# Side-chain swaps in a nanobody against an XRE family regulator

The target is an XRE family transcriptional regulator from Actinomycetes, or possibly one domain of it. The starting nanobody meets it around the helical residues Val51, Val52, Ile54 and Asp55, and reaches toward Pro65, Leu69 and Met72. All structures and binding effects described here come from evaluating computer-generated interfaces, and none is measured.

Target sequence: MTNHPAVEQVASEVRAAMARKRKTANDLASVLKMSPHTAGSRLNAKVPFNVVEIDVIARWLDVDPATLLPSMQALAPSSPAGAA

Starting nanobody: QVQLVESGGGSVQAGGSLRLSCAASGTTLSTYVLGWFRQAPGKEREGVAALLSLLGLTYYADSVKGRFTVSLDNAKNTVYLQMNSLKPEDTALYYCAAMDPRVSVNFTEEFIDYWGQGTQVTVSA

Backbone model:
């Protein structure tokens, strides 16, 4: 299992959208109903955001959810060549 | 218990069209991230299209953009893959797949909860 650049890409887009709206990690924790530690793990790409969380965030920041998910770059197979 | 049943596969000449269907029982498909994978002989299974109904977004592999369209009919609890301008390289076994939106934003094999049995599409030159 290698790093998933898509997880970092989503986290980076969320951070950028929050910065433009002057929202903090504590604000994110409040809107997702989680601890600041858990919210920080998502913002630092330690744990990926899920689709439900992205929906909540997009509504919260009043942004098009497509801007937070510019592509599903992990549509390609995640396994090494030959399904090993 | 969720079951996904594909239909609509077959043989077609290059340039032709086919529509694949995937009917579900045991759940409402609109609550899932839905999509299609395909596997050609001797190749890895690859994602083709994904529909994120919750977000109103669709995604496609570069090789099929502009030719394939994924859609959902809520009334029939059925997801479709409309395949136009088919090419011989589209020949593959096509699988319907559903993923819980609370798991990940990544529509990849390790996160798929339910698979259909697959339906064969063969495109002759």
């Amino acid at each position: 299992m290698t790093n998933h650049p898509a997880v970092e890409q989503v986290a980076s887009e969320v951070r950028a959208a929050m910065a433009r709206k002057r929202k903090t990690a504590n604000d994110l924790a409040s809107v997702l109903k989680m601890s600041p530690h858990t919210a920080g793990s998502r913002l630092n790409a330690k744990v990926p955001f899920n689709v439900v969380e992205i929906d909540v965030i997009a509504r919260w920041l009043d942004v098009d959810p497509a801007t937070l998910l510019p592509s599903m770059q992990a549509l390609a197979p995640s396994s090494p060549a030959g399904a090993a | 218990q969720v079951q996904l049943v594909e239909s609509g596969g077959g043989s077609v000449q290059a340039g032709g069209s086919l529509r694949l269907s995937c009917a579900a029982s045991g759940t409402t498909l609109s609550t899932y991230v839905l999509g299609w994978f395909r596997q050609a002989p001797g190749k890895e299974r690859e994602g083709v299209a994904a529909l994120l109904s919750l977000l109103g977004l669709t995604y496609y592999a570069d090789s099929v953009k502009g030719r394939f369209t994924v859609s959902l009919d809520n009334a029939k609890n059925t997801v479709y893959l409309q395949m136009n301008s088919l090419k011989p390289e589209d020949t593959a076994l096509y699988y319907c797949a559903a993923m819980d939106p609370r798991v990940s934003v990544n529509f990849t094999e390790e996160f798929i909860d339910y698979w259909g049995q697959g339906t064969q599409v063969t495109v002759s030159a």

Numbering runs sequentially along each chain, without an antibody scheme. Every swap is made in the nanobody, and each variant is compared with the current lead, initially the starting design.

## Val105Asn

According to the structural model, Val105Asn greatly decreases binding. Val105, in CDR3, lies against target Asn50, Val51 and Leu69, whereas the variant has no reliable pose. A polar amide probably suits this largely nonpolar spot poorly, and valine stays.

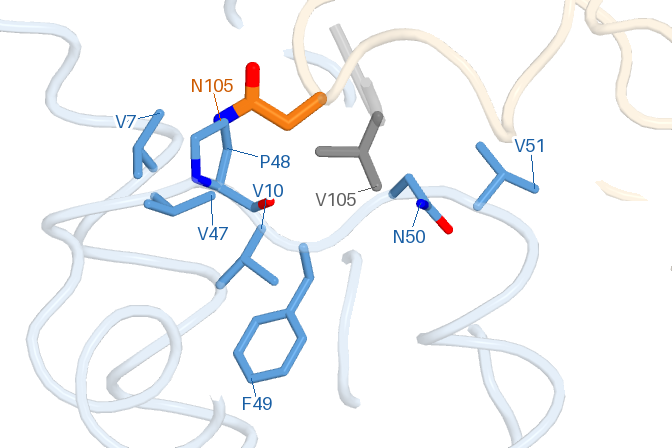
Val105Asn laid onto the earlier pose near target Asn50 and Val51, with the old side chain gray, the new one orange and target residues blue. In every panel, a dashed line is a polar contact in that particular model; some don't hold up in repeat predictions, and the text doesn't count them.

## Pro101Val

The short version for Pro101Val: likely no change in binding. Valine at this CDR3 position touches target Val51 and Val52 as proline does, but keeps a backbone hydrogen bond only to Val51, where proline bonds to both. The ring appears dispensable, but the swap is not adopted.

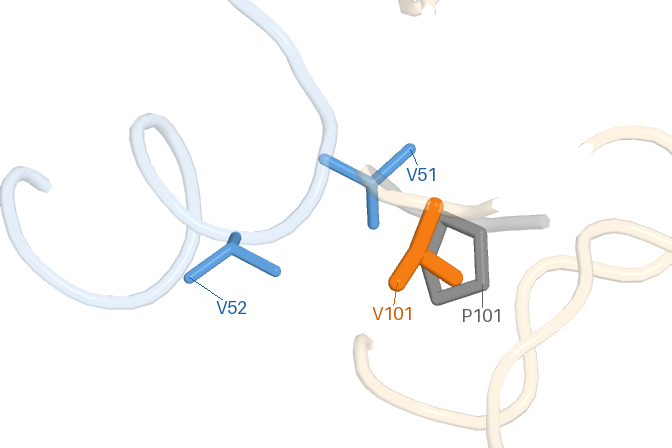
Pro101Val beside target Val51 and Val52.

## Glu110Gly

With the current lead as the baseline, Glu110Gly leaves predicted affinity about level. Glu110, in CDR3, hydrogen-bonds to target Ser78, while glycine makes no lasting contact. A bond to the target's probably mobile tail may be worth little. The lead is unchanged.

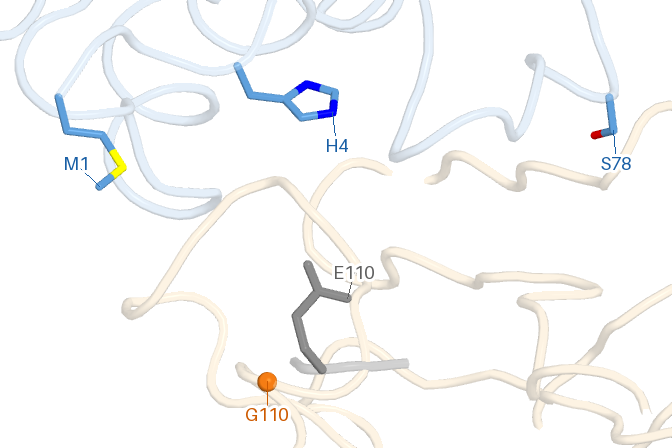
Glu110Gly with target His4 and Ser78.

## Leu54Gly

The Leu54Gly variant is expected to gain affinity. Leu54, in CDR2, rests on target Val51, Val52 and Asp55, while glycine only grazes Val51 and Asp55. Nanobody Leu52 and Pro101 also give up some packing, and Tyr59 loses its hydrogen bond to the backbone of target Leu69.

In exchange, CDR3 gains contacts: Ser104 with target Pro48, and Val105 with target Val10 and Phe49. Removing bulk may let the nanobody settle differently on the site. This variant becomes the current lead.

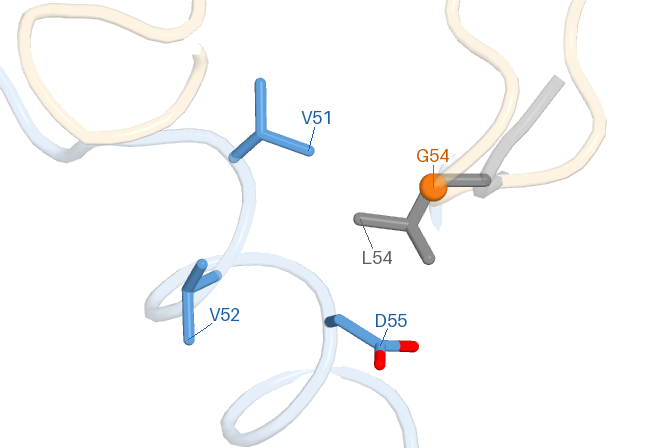
Leu54Gly facing target Val51, Val52 and Asp55.

## Phe107Leu

The structural model indicates that Phe107Leu decreases binding. The CDR3 phenylalanine leans on target Leu75, but leucine merely brushes Met72. Although Tyr59 recovers its hydrogen bond, nanobody Asn106 and Glu110 lose contact with target Val7 and His4, respectively. The ring may help position the loop, and it is retained.

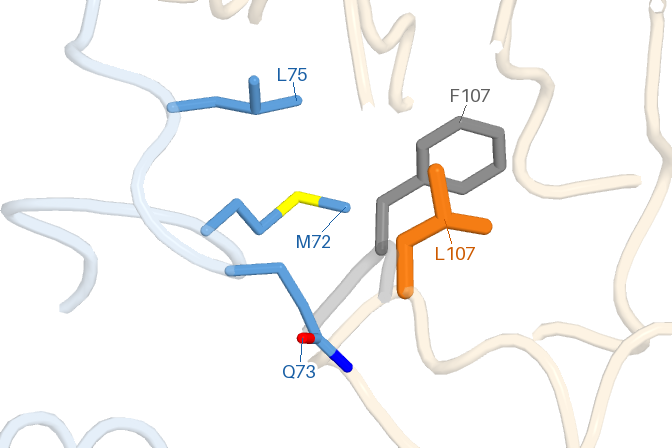
Phe107Leu near target Met72 and Leu75.

## Ser104Pro

In short, Ser104Pro likely binds far worse. Ser104 sits against target Pro48, and with proline the complex cannot be modelled confidently. Proline removes both a hydroxyl and a backbone NH and restricts the chain, any of which could disturb CDR3. Serine stays.

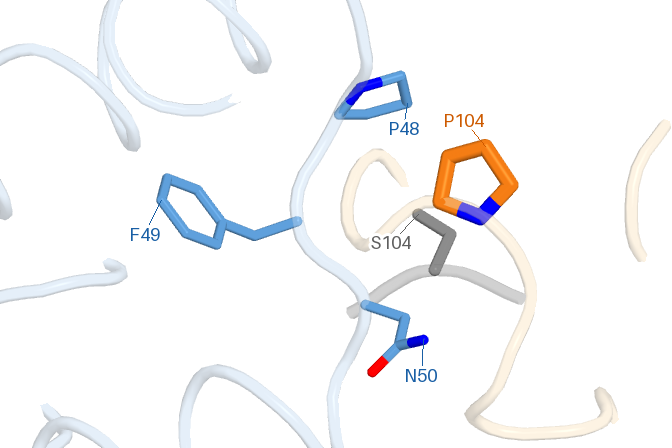
Ser104Pro beside target Pro48, Phe49 and Asn50.

## Ala50Thr and Asn106Asp

Relative to the current lead, Ala50Thr with Asn106Asp sharply lowers predicted affinity. In the lead, Ala50 of CDR2 skims target Leu75, and Asn106 of CDR3 contacts target Ala6 and Val7. The variant has no dependable pose. A charge beside nonpolar residues could be costly, but the two swaps cannot be separated, and both are dropped.

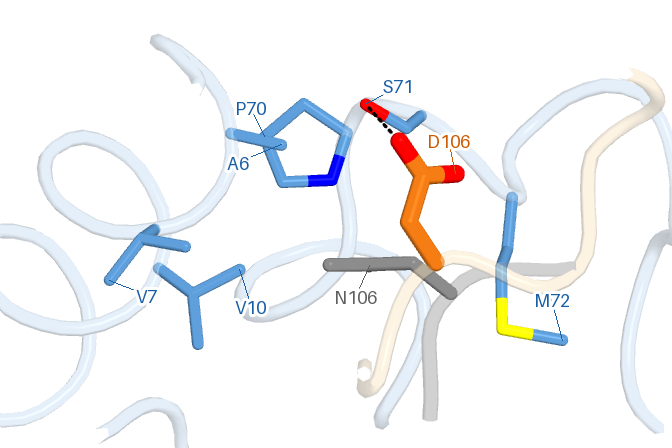
Asn106Asp near target Ala6, Val7 and Val10.

## Phe107Asn and Phe111Pro

The variant carrying Phe107Asn and Phe111Pro is expected to lose much of its affinity. Phe107 covers target Leu75, and Phe111 covers target Val7 and Pro48. Without these CDR3 rings, no convincing pose emerges. Lost hydrophobic surface and a distorted loop are both plausible causes, and neither swap can be singled out or is kept.

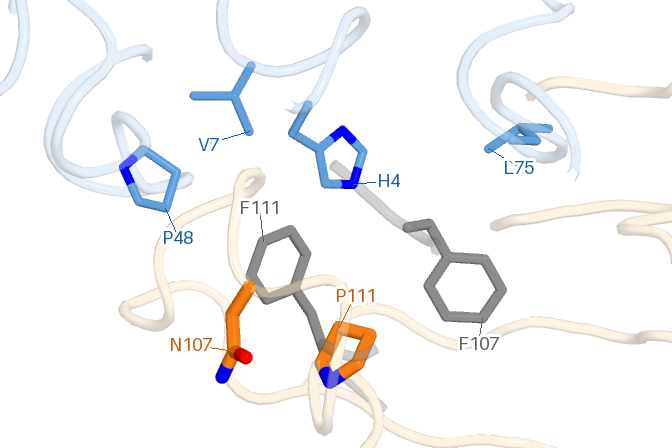
Phe107Asn and Phe111Pro laid onto the earlier pose, with target Val7, Pro48 and Leu75.

## Pro101Gln

According to the model, Pro101Gln increases binding. In this lead, proline contacts only target Val51. Glutamine keeps the backbone hydrogen bond to that residue and restores contact with target Val52, perhaps through its longer, flexible side chain. Valine also touches both residues in the earlier lead without benefit, so the contacts explain only part of the result. Gln101 is carried forward.

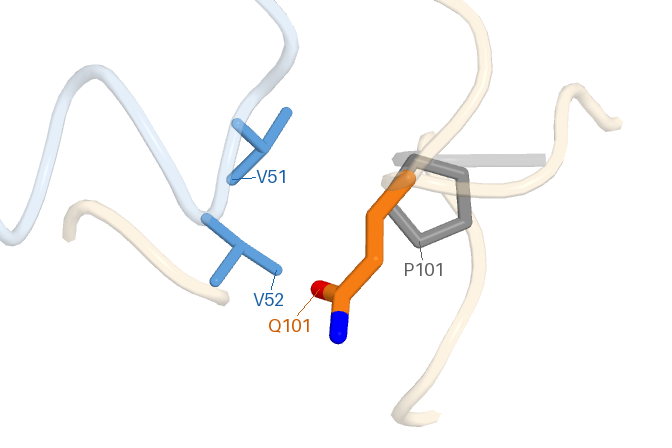
Pro101Gln against target Val51 and Val52.

## Asn106Leu

The short version for Asn106Leu: likely worse binding. Leucine keeps asparagine's contacts with target Ala6 and Val7 and adds Val10, Pro70 and Leu75, while nanobody Thr108 reaches target His4. The contacts do not explain the decline, a reminder that touching more residues need not mean fitting better. Asparagine remains.

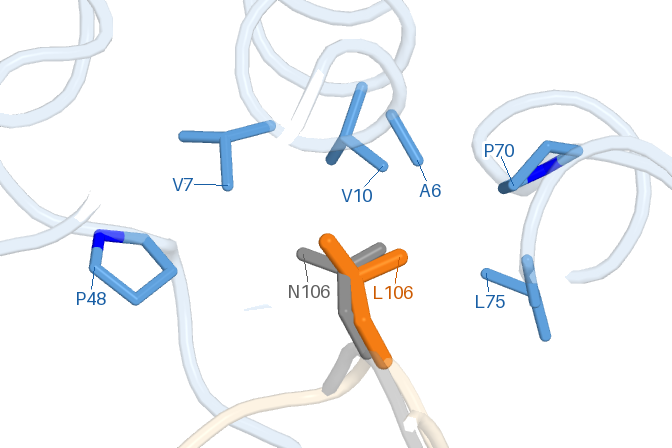
Asn106Leu among target Ala6, Val7, Val10, Pro70 and Leu75.

## Leu55Tyr and Ser104Ala

Against the current lead, Leu55Tyr with Ser104Ala greatly lowers computed affinity. Leu55, in CDR2, fits against target Val51, Ile54 and Asp55, and Ser104 against target Pro48, but the variant's placement is uncertain. Tyrosine may crowd the helix, or the serine hydroxyl may be missed. The pair leaves this unresolved and is discarded.

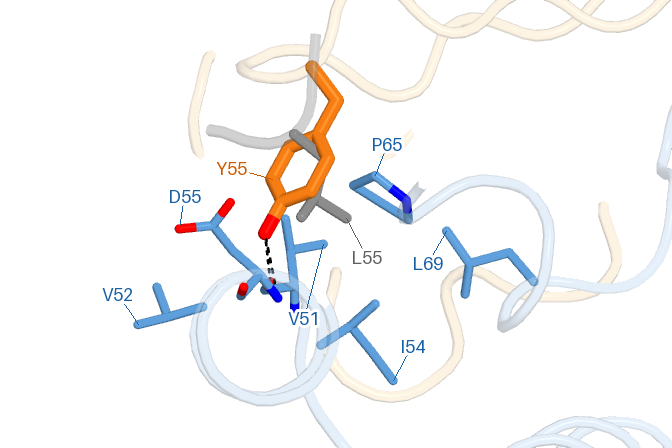
Leu55Tyr near target Val51, Ile54 and Asp55.

## Ala50Ile and Tyr59Met

The variant with Ala50Ile and Tyr59Met is predicted to gain affinity. Ala50 has no stable contact in this lead, whereas isoleucine reaches target Met72. Met59 keeps tyrosine's contact with Met72 but not with target Leu69, which nanobody Val105 also leaves. Two nonpolar CDR2 side chains now meet the target methionine, plausibly enclosing it better. The credit belongs to the pair, and both enter the current lead.

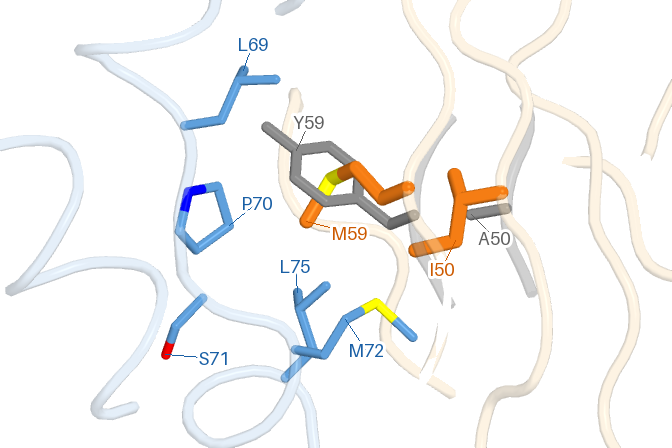
Ala50Ile and Tyr59Met around target Leu69 and Met72.

## Ser104Gly

The structural model has Ser104Gly decreasing binding substantially. Serine's contact with target Pro48 gives way to glancing approaches to Pro48, Phe49, Asn50 and Val51, although nanobody Val105 regains target Leu69. Since flexible glycine and rigid proline both fare badly, serine itself may stabilize the loop's shape. It is kept.

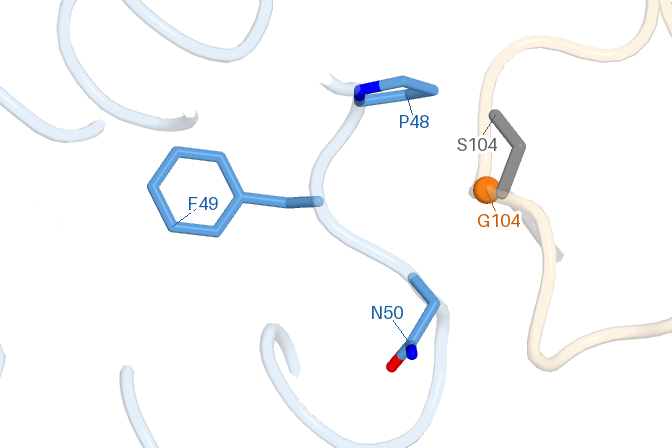
Ser104Gly beside target Pro48, Phe49 and Asn50.

## Ile50Met and Leu57Ile

In brief, Ile50Met with Leu57Ile likely binds much worse. Met50 adds target Leu75 to the Met72 contact, and Ile57 touches target Pro65, Ala66 and Leu69 just as leucine does. Nanobody Leu52 and Met59 gain contacts, while Leu55 loses target Ile54. That loss could signal a poorer CDR2 fit, but the contacts hardly account for so large a decline. Neither swap is adopted.

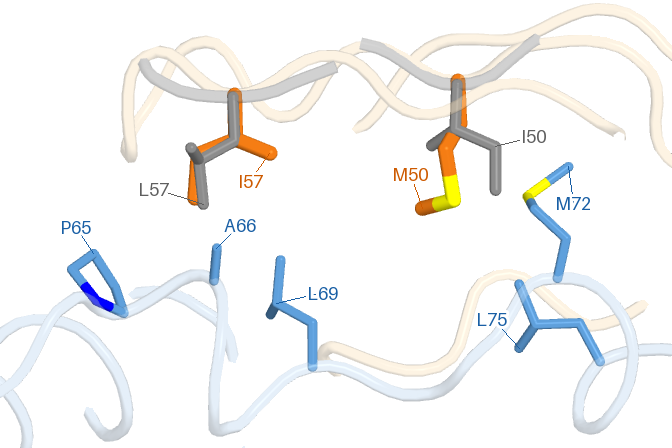
Ile50Met and Leu57Ile with target Pro65, Ala66, Leu69, Met72 and Leu75.

## Arg102Ile and Asn106His

With the current lead as the baseline, Arg102Ile with Asn106His keeps predicted affinity roughly unchanged. Ile102 preserves the CDR3 backbone hydrogen bond to target Asn50, suggesting that arginine's charge is not essential. His106 adds target Val10 and Leu75 to Ala6 and Val7.

Framework residues Phe37, Glu44 and Arg45 pick up the target's tail at Ala76 and Ser79. Meanwhile, nanobody Ser104, Val105 and Thr108 lose target Pro48, Val10 and Leu75, respectively. These changes may cancel, and the lead stands.

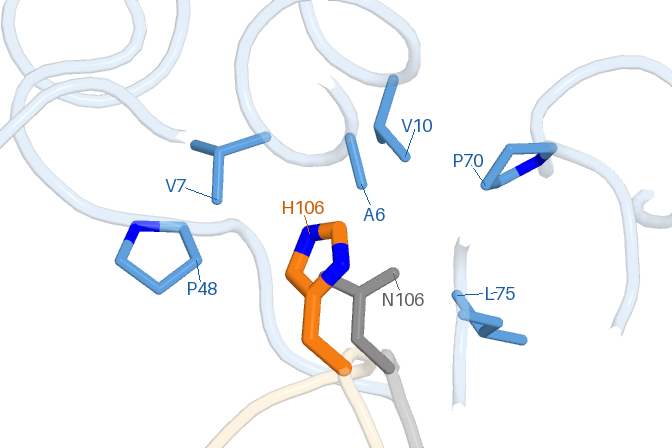
Asn106His among target Ala6, Val7, Val10 and Leu75.

## Thr108Ser

The Thr108Ser variant is expected to lose affinity. Threonine, in CDR3, rests on target Leu75, while serine makes only marginal contact with Leu75 and Ala6. Both carry a hydroxyl, so threonine's methyl group probably supplies the useful packing. Threonine stays.

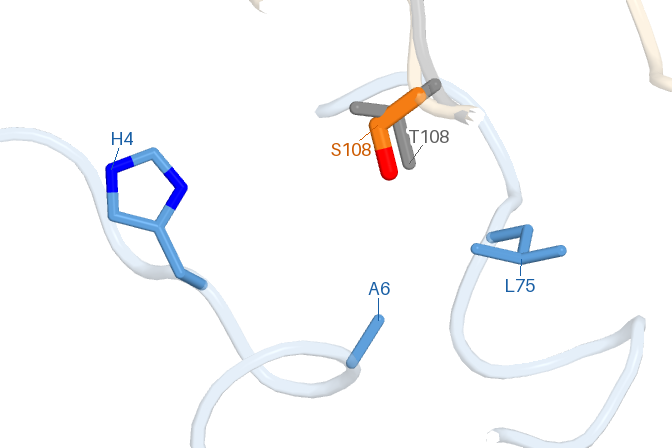
Thr108Ser near target Ala6 and Leu75.

## Asn106Phe

According to the structural model, Asn106Phe leaves binding essentially unaffected. The ring extends beyond target Ala6 and Val7 to Val10, Pro48 and Leu75, and the framework meets the target's tail as it does in the histidine variant. However, nanobody Ser104 loses target Pro48, and Val105 loses target Val10 and Ile54. The ring seems to gain contacts at its neighbors' expense, and it is not adopted.

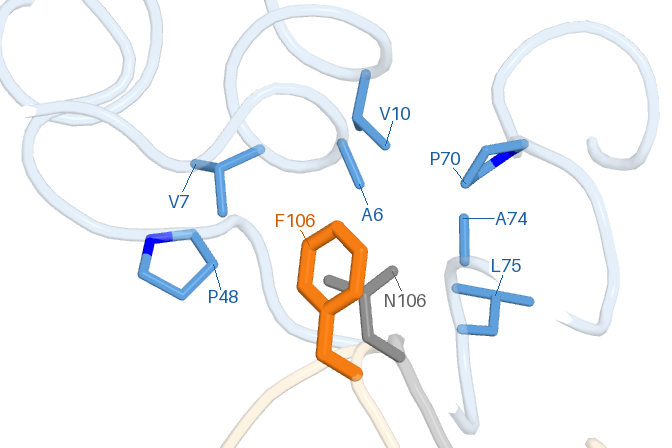
Asn106Phe among target Ala6, Val7, Val10, Pro48 and Leu75.

## Arg102Pro

The short version for Arg102Pro: likely far worse binding. Arg102 hydrogen-bonds through its backbone to target Asn50, and the proline variant yields no trustworthy pose. Isoleucine preserves that bond, whereas proline lacks a backbone NH and may also bend the loop unfavorably. Arginine remains.

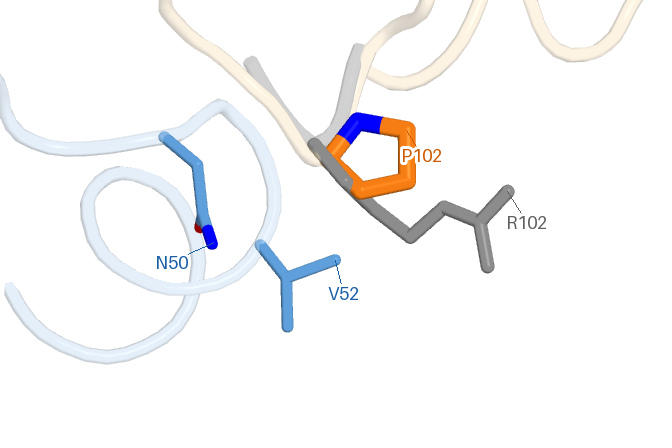
Arg102Pro near target Asn50 and Val52.

## The resulting design and the target's preferences

The best design carries Ala50Ile, Leu54Gly, Tyr59Met and Pro101Gln. It is predicted to bind far better than the starting nanobody, with a confidently modelled interface.

Final nanobody: QVQLVESGGGSVQAGGSLRLSCAASGTTLSTYVLGWFRQAPGKEREGVAILLSGLGLTMYADSVKGRFTVSLDNAKNTVYLQMNSLKPEDTALYYCAAMDQRVSVNFTEEFIDYWGQGTQVTVSA

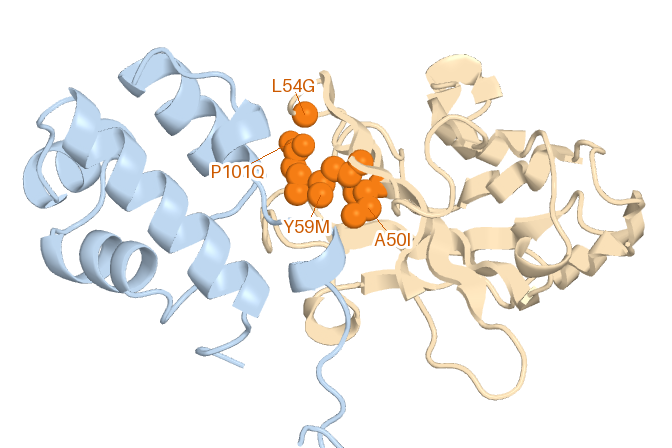
The final complex, with the target pale blue, the nanobody pale orange and the side chains that differ from the start as orange spheres.

The predictions favor a CDR3 that follows target Phe49, Asn50 and Val51 with backbone hydrogen bonds from nanobody positions 105, 102 and 101, respectively. They prefer glutamine at 101, serine at 104 and nonpolar valine at 105, where the side chain meets target Val10, Val51 and Ile54. Position 102 appears to need a suitable backbone more than a charge. Phe107 and Thr108 outperform smaller replacements, while Phe111, never changed alone, covers target Val7 and Pro48.

In CDR2, the predictions favor glycine over leucine at 54, and the pairing of Ile50 and Met59 on target Met72. Leu55 and Leu57 supply nonpolar contact with target Ile54 and with Pro65, Ala66 and Leu69, respectively, though neither is tested alone.

The modelled results argue against proline at 102 or 104, glycine at 104 and a polar amide at 105. Extra bulk at 106 brings no predicted gain, and the hydrogen bond from Glu110 to the target's tail appears expendable. Overall, they favor a close fit to the target's nonpolar surface with intact backbone bonding, rather than simply more contacts.